The binder covers a patch on a bacterial PqqD family protein where a stretch of strand runs through a short loop into a group of helices. Hydrophobic side chains line this surface, with arginines and aspartates scattered around them.

The target sequence: MARPPANLLERVPRPRVEHFIQPETGRVTLKVPRFENRLLRRLFGWLNRSPTVDFRLDEIGSFVWLRMDGARTVGRISEETRAHFGQRVEPAYERVGLFCRNLLRDGLIRLDGSEPAR

The starting binder, a 125-residue nanobody: QVQLQESGGGLVQPGGSLRLSCAASGLISSITEMGWFRQAPGKEREFVAMINPIFGSTDYADSVKGRFTISRDNGKNTVYLQMDSLKPEDTAVYYCAASSEIGFLYYDAKAYDSWGQGTQVTVSS

Predicted complex (target, then binder):
């Protein structure tokens, strides 16, 4: 597994889609729009058809997602993930970095280019 | 429950091609990710490729990138692995896998909750 570039670890992820949390498990489900076209999304809603598809994240993915708050860097999220899950997520920086890149690739998050103000 | 059945394995010369198929049945609406793994004799099962059927996004092990292509049919019932430029090192039993979740560790076999029986691919001169 490739080590994430250092500048990725300084980026700040934030969600681009809505989510809900299963109360009993803490698992995150992402609500991903079916269509990029706004008119099609409105039509599906008007016809009482779901305009979104649900994607459930696993336990570790849920933990990571919930820390994508527009304030934590990828590096900080990686450290918190390591602290919480221990060896299950080692090497934590590489794995959180990969997860973030995949979410970015799929349009589920965006990365801000600067550290948040202190 | 999801059932997975692989097909398309066989014997091929180095440089040749094969196309594996994985047909899903049962509770297929629960499938979020599908992948291919392989296991050579004496080795651990290793990640080959993954697809998210809704996004169409894919990922590949470095050892097969550029040579293998994962794809799906429109109904997401069948996933394919097109294997080109085959090498003797690609000889293995290939397994189809599916998950009901987006896995943090999708390259790890433990992230998948449904598995096929496997299909043998042999690359030899």
């Amino acid at each position: 597994m490739a080590r994430p570039p250092a500048n990725l670890l300084e980026r700040v992820p934030r969600p681009r889609v809505e989510h809900f949390i299963q109360p009993e498990t803490g698992r995150v489900t992402l609500k991903v729009p079916r269509f990029e076209n706004r008119l099609l999304r409105r039509l599906f809603g008007w016809l009482n058809r779901s305009p979104t598809v649900d994607f459930r994240l696993d336990e570790i993915g849920s933990f990571v997602w919930l820390r994508m708050d527009g304030a934590r860097t990828v590096g900080r999220i990686s450290e918190e993930t390591r602290a919480h899950f221990g060896q299950r997520v080692e090497p934590a920086y590489e794995r959180v970095g990969l997860f973030c890149r995949n979410l970015l690739r799929d349009g589920l998050i965006r990365l801000d280019g600067s550290e948040p103000a202190r | 429950q999801v059932q997975l059945q692989e097909s398309g394995g066989g014997l091929v010369q180095p440089g040749g091609s094969l196309r594996l198929s994985c047909a899903a049945s049962g509770l297929i609406s629960s499938i979020t990710e599908m992948g291919w793994f392989r296991q050579a004799p004496g080795k651990e099962r290793e990640f080959v490729a993954m697809i998210n059927p809704i996004f169409g996004s894919t990922d590949y092990a470095d050892s097969v990138k550029g040579r293998f292509t994962i794809s799906r049919d429109n109904g997401k019932n069948t996933v394919y692995l097109q294997m080109d430029s085959l090498k003797p090192e690609d000889t293995a039993v290939y397994y189809c896998a599916a998950s009901s979740e987006i896995g943090f560790l999708y390259y790890d076999a433990k992230a998948y909750d449904s598995w096929g029986q496997g299909t043998q691919v042999t690359v030899s001169s």

Residues are numbered sequentially along each chain, not by an antibody scheme. The structures and binding changes described here are all computed for each variant, and none is measured.

At the outset, the binder's CDR1 and CDR2 gather around the target's Phe55, with CDR2 also reaching Arg105 and Asp106. CDR3 runs along target residues 56 to 58 and continues onto the helices. Each step makes one substitution in the incumbent, the best design so far.

The first step changes binder Tyr107 to Ile. This CDR3 tyrosine lies against the target's Met1, Arg95 and Leu98 and hydrogen-bonds to Arg95. Predicted binding holds, and the incumbent stays. Isoleucine only grazes Leu98, so the tyrosine's contacts appear to be dispensable.

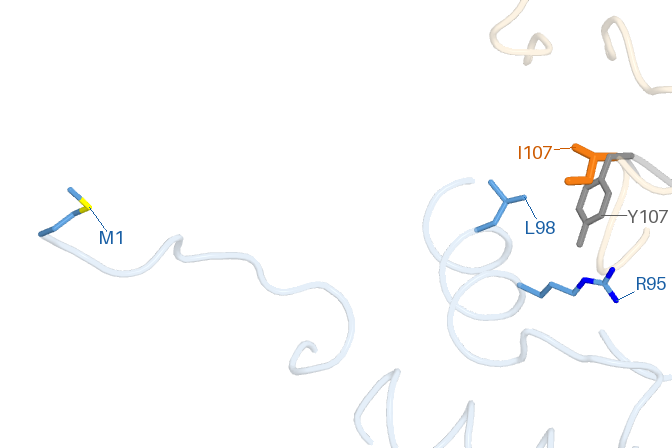
Tyr107 to Ile beside target Met1, Arg95 and Leu98, with the old side chain in gray, the new one in orange and the target's residues in blue. Each close-up shows one of several predicted models, with close polar atoms joined by dashes; the text counts only contacts that most of the models share.

Next comes Ser100 to Tyr, at a CDR3 position that just brushes the target's Arg56. The predicted trend in binding is flat, and serine remains. Tyrosine makes no more of Arg56 than serine does, which suggests that the added ring finds nothing to lie against.

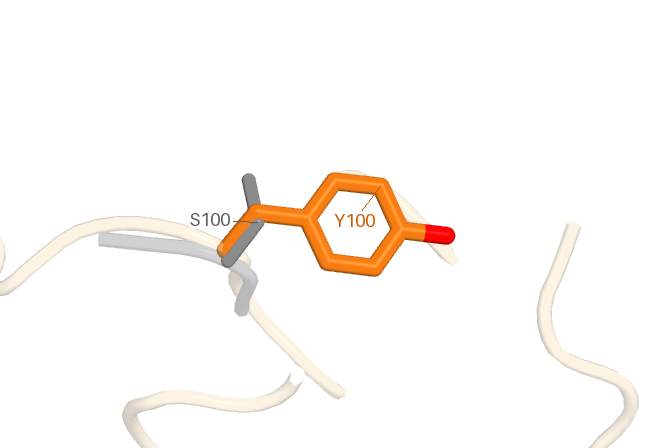
Ser100 to Tyr, with no target residue near enough to be drawn.

In CDR2, Ser57 hydrogen-bonds to the target's Asp106, and the step is Ser57 to Leu. Introducing leucine leaves the expected affinity about where it was, so it is not adopted. The hydrogen bond gives way to contacts with target Asn102 and Arg105, plausibly an even trade.

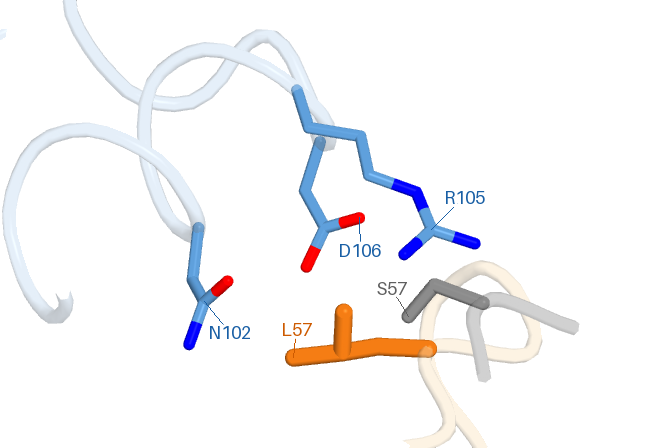
Ser57 to Leu, with target Asn102, Arg105 and Asp106.

Back in CDR3, Tyr106 to Asp replaces a ring that rests on the target's Leu98 and hydrogen-bonds to Asn102. The variant is predicted to engage the target less strongly than the incumbent and is dropped. Aspartate makes no lasting contact, binder Tyr107 loses its hold on target Arg95, and binder Phe104 parts from target Gly61. The tyrosine may therefore help seat its neighbours as well as itself.

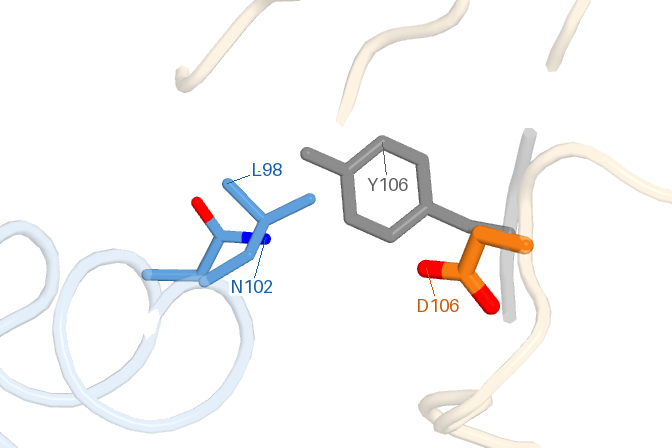
Tyr106 to Asp, with target Leu98 and Asn102.

Thr58 to Val concerns a CDR2 residue that has a backbone hydrogen bond with the target's Arg105. In the model, binding is essentially the same, and threonine stays. Valine, similar in shape but lacking the hydroxyl, keeps no consistent contact with the target, so that bond seems to contribute little.

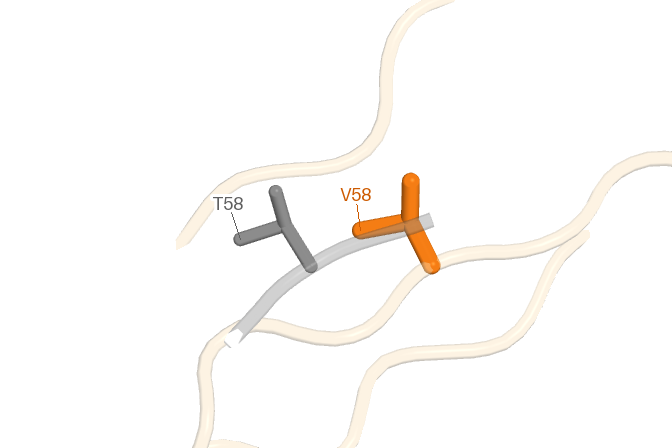
Thr58 to Val, with no target residue within drawing distance.

The following step is Phe104 to Glu. This CDR3 ring sits among the target's Ile60, Gly61, Val64, Arg95, Val96 and Phe99, and the residue has a backbone hydrogen bond with Asp58. Predicted binding goes sharply downward, and phenylalanine is retained. The variant cannot be placed on the target with confidence, so there are no new contacts to read. The likely explanation is that a largely hydrophobic pocket loses its filling and is offered a charge that is costly to bury.

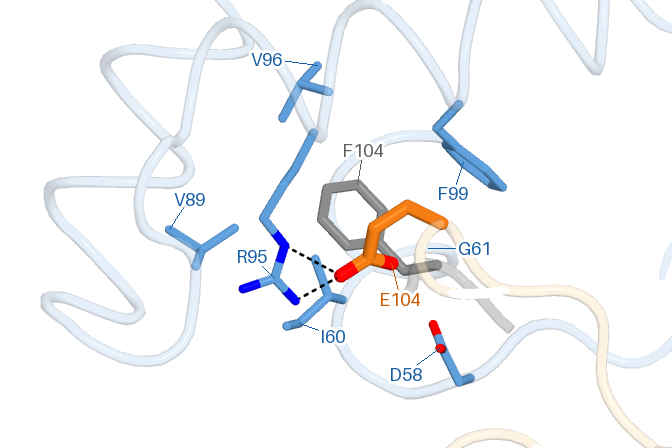
Phe104 to Glu, with target Asp58, Ile60, Gly61, Val89, Arg95, Val96 and Phe99.

One residue earlier, Gly103 to Pro alters a position in only glancing contact with the target's Asp58. Proline greatly increases the predicted affinity, and this design becomes the incumbent. Its own contact with Asp58 is just as faint, so direct packing does not explain the gain. Glycine is flexible and proline restricts the backbone, so my inference is that it holds CDR3 in a shape that suits the target, between the hydrogen bonds of binder Ile102 and the ring of Phe104.

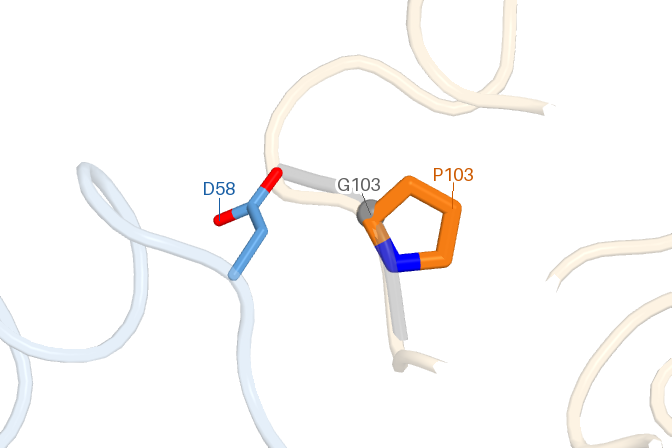
Gly103 to Pro, with target Asp58.

At the same position, Pro103 to Phe exchanges the proline, still skimming target Asp58, for an aromatic residue. The variant is expected to engage far less strongly than the incumbent, so proline is kept. Phenylalanine does lie against Asp58, but two of the incumbent's contacts disappear: binder Ser57 with target Arg105, and the salt bridge from binder Glu101 to target Arg56. This fits the idea that backbone shape matters more here than contact area.

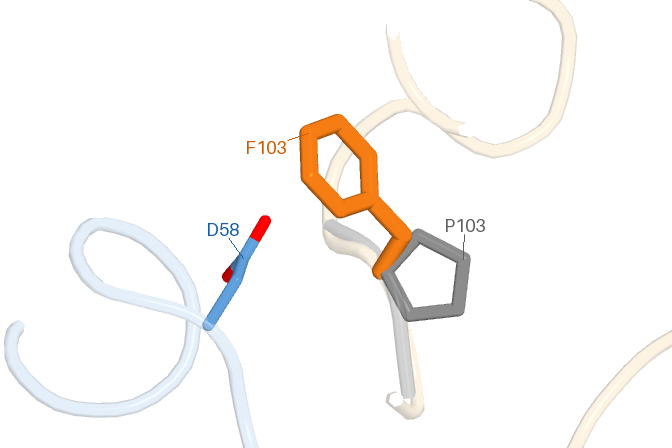
Pro103 to Phe, with target Asp58.

Tyr106 to Gly removes the side chain that, in the incumbent, leans on the target's Leu98. Computed binding worsens, and the tyrosine stays. Glycine has no stable contact, and although binder Phe104 picks up target Val64 and Val89, that does not compensate. Since aspartate and glycine both fare worse, the simplest reading is that the tyrosine's own reach to the helix matters.

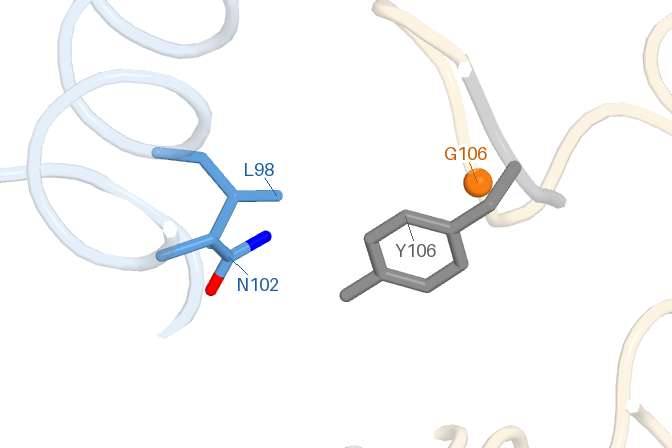
Tyr106 to Gly, with target Leu98 and Asn102.

Binder Glu101 in CDR3 forms salt bridges with the target's Arg27 and Arg56 and lies along residues 56 to 58. With Glu101 to Trp, the predicted direction is downward, and the incumbent stands. Tryptophan covers the same three residues but cannot pair with the arginines, and binder Ile102 loses its main-chain hydrogen bond to target Asp58. The acid probably both matches the local charge and helps keep the loop aligned.

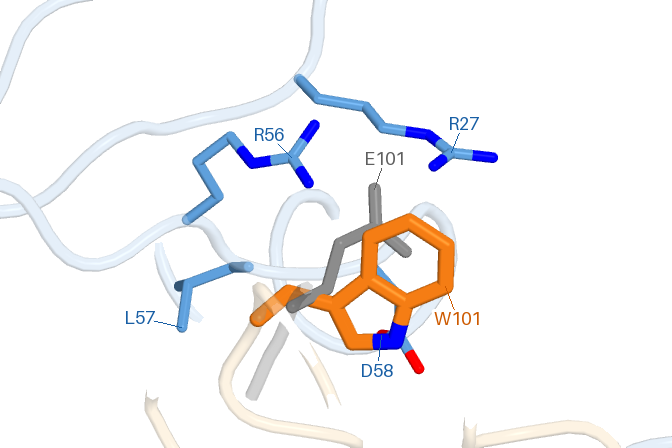
Glu101 to Trp, with target Arg27, Arg56, Leu57 and Asp58.

The binder has a Phe55 of its own, in CDR2, touching the target's Val32, Phe55, Asp106 and Leu108. Changing binder Phe55 to Leu raises the predicted affinity, and leucine joins Pro103 in the incumbent. It touches only target Phe55 and Asp106. Elsewhere, binder Phe104 gains target Val89, while binder Ser57 comes away from target Arg105. The contacts do not readily explain the improvement, though a smaller side chain may let the binder settle more comfortably.

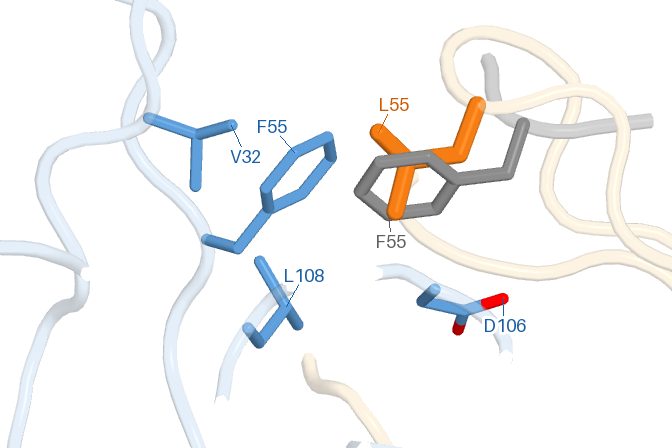
Binder Phe55 to Leu, with target Val32, Phe55, Asp106 and Leu108.

Also in CDR2, Asn52 to Ile replaces a polar residue at the very fringe of the target's Phe55. This variant is modelled as engaging less strongly than the incumbent and is set aside. Isoleucine does make proper contact with that ring, while binder Phe104 loses target Val89. Asparagine may support the CDR2 turn in a way that a branched hydrocarbon cannot, but the contacts leave the cause open.

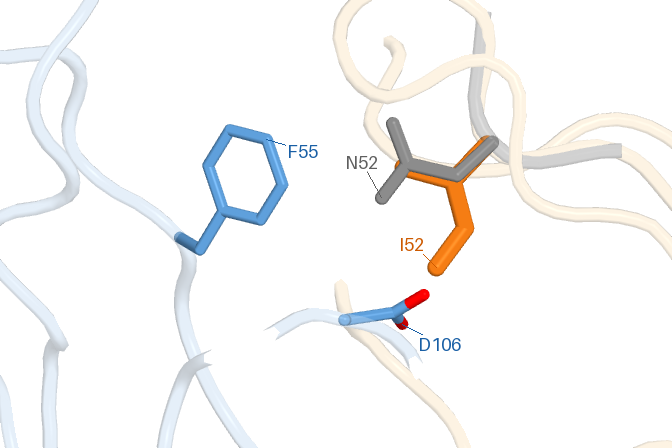
Asn52 to Ile, with target Phe55 and Asp106.

Two residues along, Ile54 to Phe enlarges a side chain resting on the target's Val53 and Phe55. Binding is predicted to hold, and isoleucine remains. The ring keeps both contacts and adds target Arg34, so the position seems to have room for a larger hydrophobic residue without rewarding it.

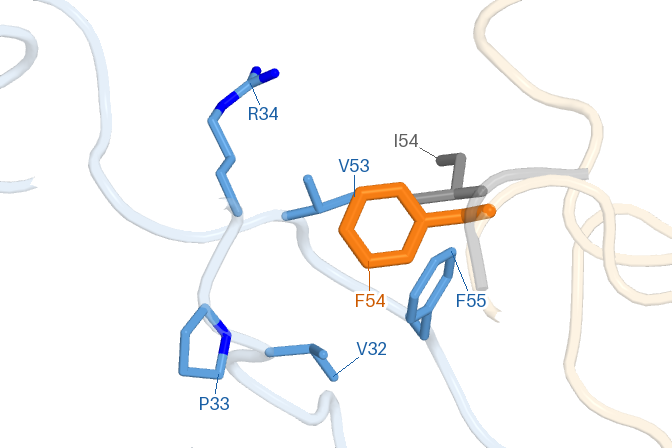
Ile54 to Phe, with target Val32, Pro33, Arg34, Val53 and Phe55.

Ile102 to Leu acts where CDR3 pairs its main chain with the target's Arg56 and Asp58, its side chain against target Phe55 and Leu57. The computed comparison shows no clear movement, and the incumbent is unchanged. Leucine keeps the Arg56 bond and the Leu57 contact but not the other two, and binder Phe104 slips off target Val89. Apparently what remains is enough for either isomer to serve.

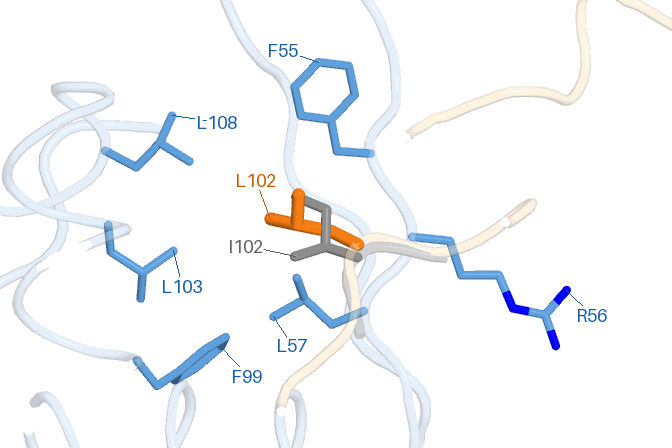
Ile102 to Leu, with target Phe55, Arg56, Leu57, Phe99, Leu103 and Leu108.

Ser57 to Trp returns to the CDR2 serine that hydrogen-bonds to the target's Asp106. Tryptophan lowers the expected affinity and is not carried forward. It still bonds to Asp106 and spreads over target Asn102, Leu103, Arg105 and Asp106, and CDR3 gains contacts with target Ile60 and Val64. However, binder Leu55 loses target Asp106, Phe104 loses Val89, and Tyr106 loses its hydrogen bond to Asn102. Given that leucine was tolerated here, the bulkier indole probably crowds its neighbours out of place.

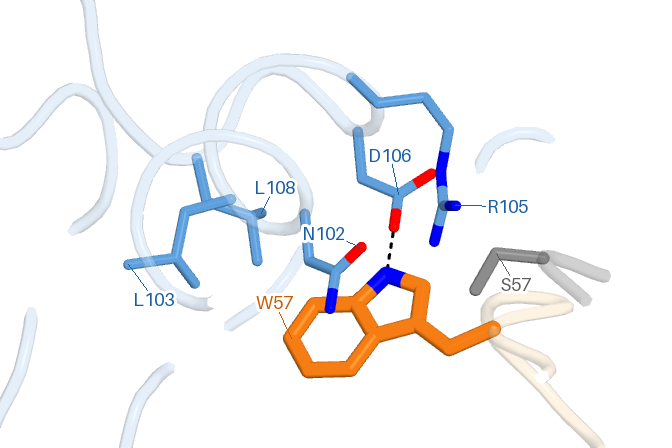
Ser57 to Trp, with target Asn102, Leu103, Arg105, Asp106 and Leu108.

Leu105 to Asp changes a CDR3 side chain that lies against the target's Arg95. The variant is predicted to engage more strongly and becomes the incumbent. Aspartate keeps the contact and adds a salt bridge, and binder Asp108 now pairs with the same arginine, while Tyr107 gives up its hydrogen bond to it. Binder Phe104 gains target Val64, and Tyr106 bonds to target Arg105. Charge complementarity around Arg95 is the likely source of the gain.

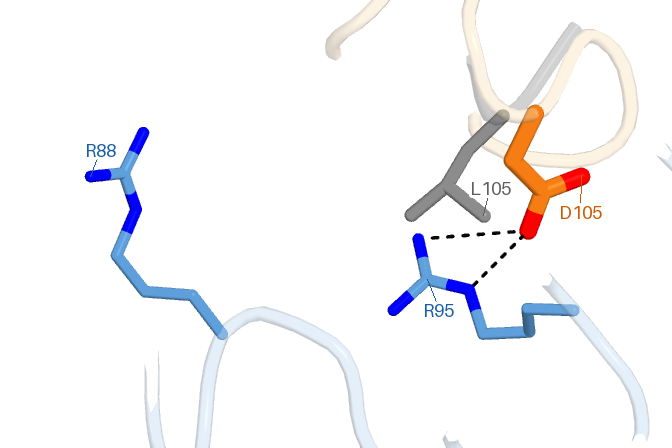
Leu105 to Asp, with target Arg88 and Arg95.

The best design overall carries Phe55 to Leu, Gly103 to Pro and Leu105 to Asp. It is predicted to bind far better than the starting nanobody, and its interface is modelled with confidence.

Its sequence: QVQLQESGGGLVQPGGSLRLSCAASGLISSITEMGWFRQAPGKEREFVAMINPILGSTDYADSVKGRFTISRDNGKNTVYLQMDSLKPEDTAVYYCAASSEIPFDYYDAKAYDSWGQGTQVTVSS

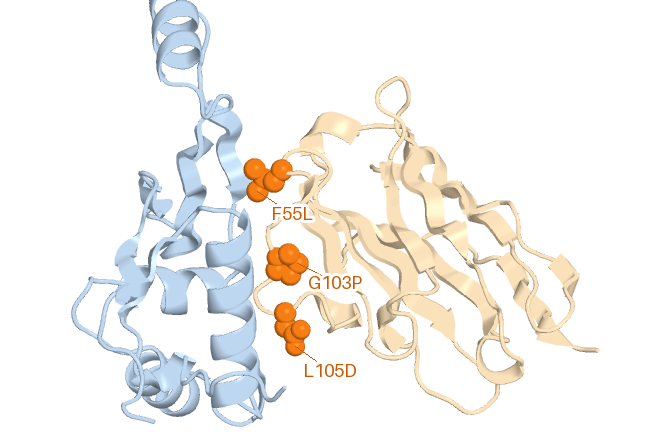
The final complex, with the target in pale blue, the binder in pale orange and the side chains that differ from the start as orange spheres.

For this target, the predictions favor an interface carried mainly by CDR3. Binder Phe104 fills the hydrophobic pocket between the helices, proline at 103 probably sets the loop's shape, and isoleucine or leucine at 102 lies on target Leu57 while pairing with the target's backbone. Acids at binder 101 and 105 meet target Arg27 and Arg95, respectively, and tyrosine at 106 reaches the helix bearing Asn102 and Arg105. In CDR2, they favor leucine over phenylalanine at 55 and asparagine over isoleucine at 52, and accept either isoleucine or phenylalanine at 54, all near the target's Phe55. Binder positions 58, 100 and 107 tolerate the substitutions tried.

They argue against a negative charge in the pocket, against trading Tyr106 for a small residue, and against large aromatics at binder 57, 101 or 103. Extra contact alone is no guarantee of better predicted binding on this surface, where loop shape and well-placed charge appear to count for more.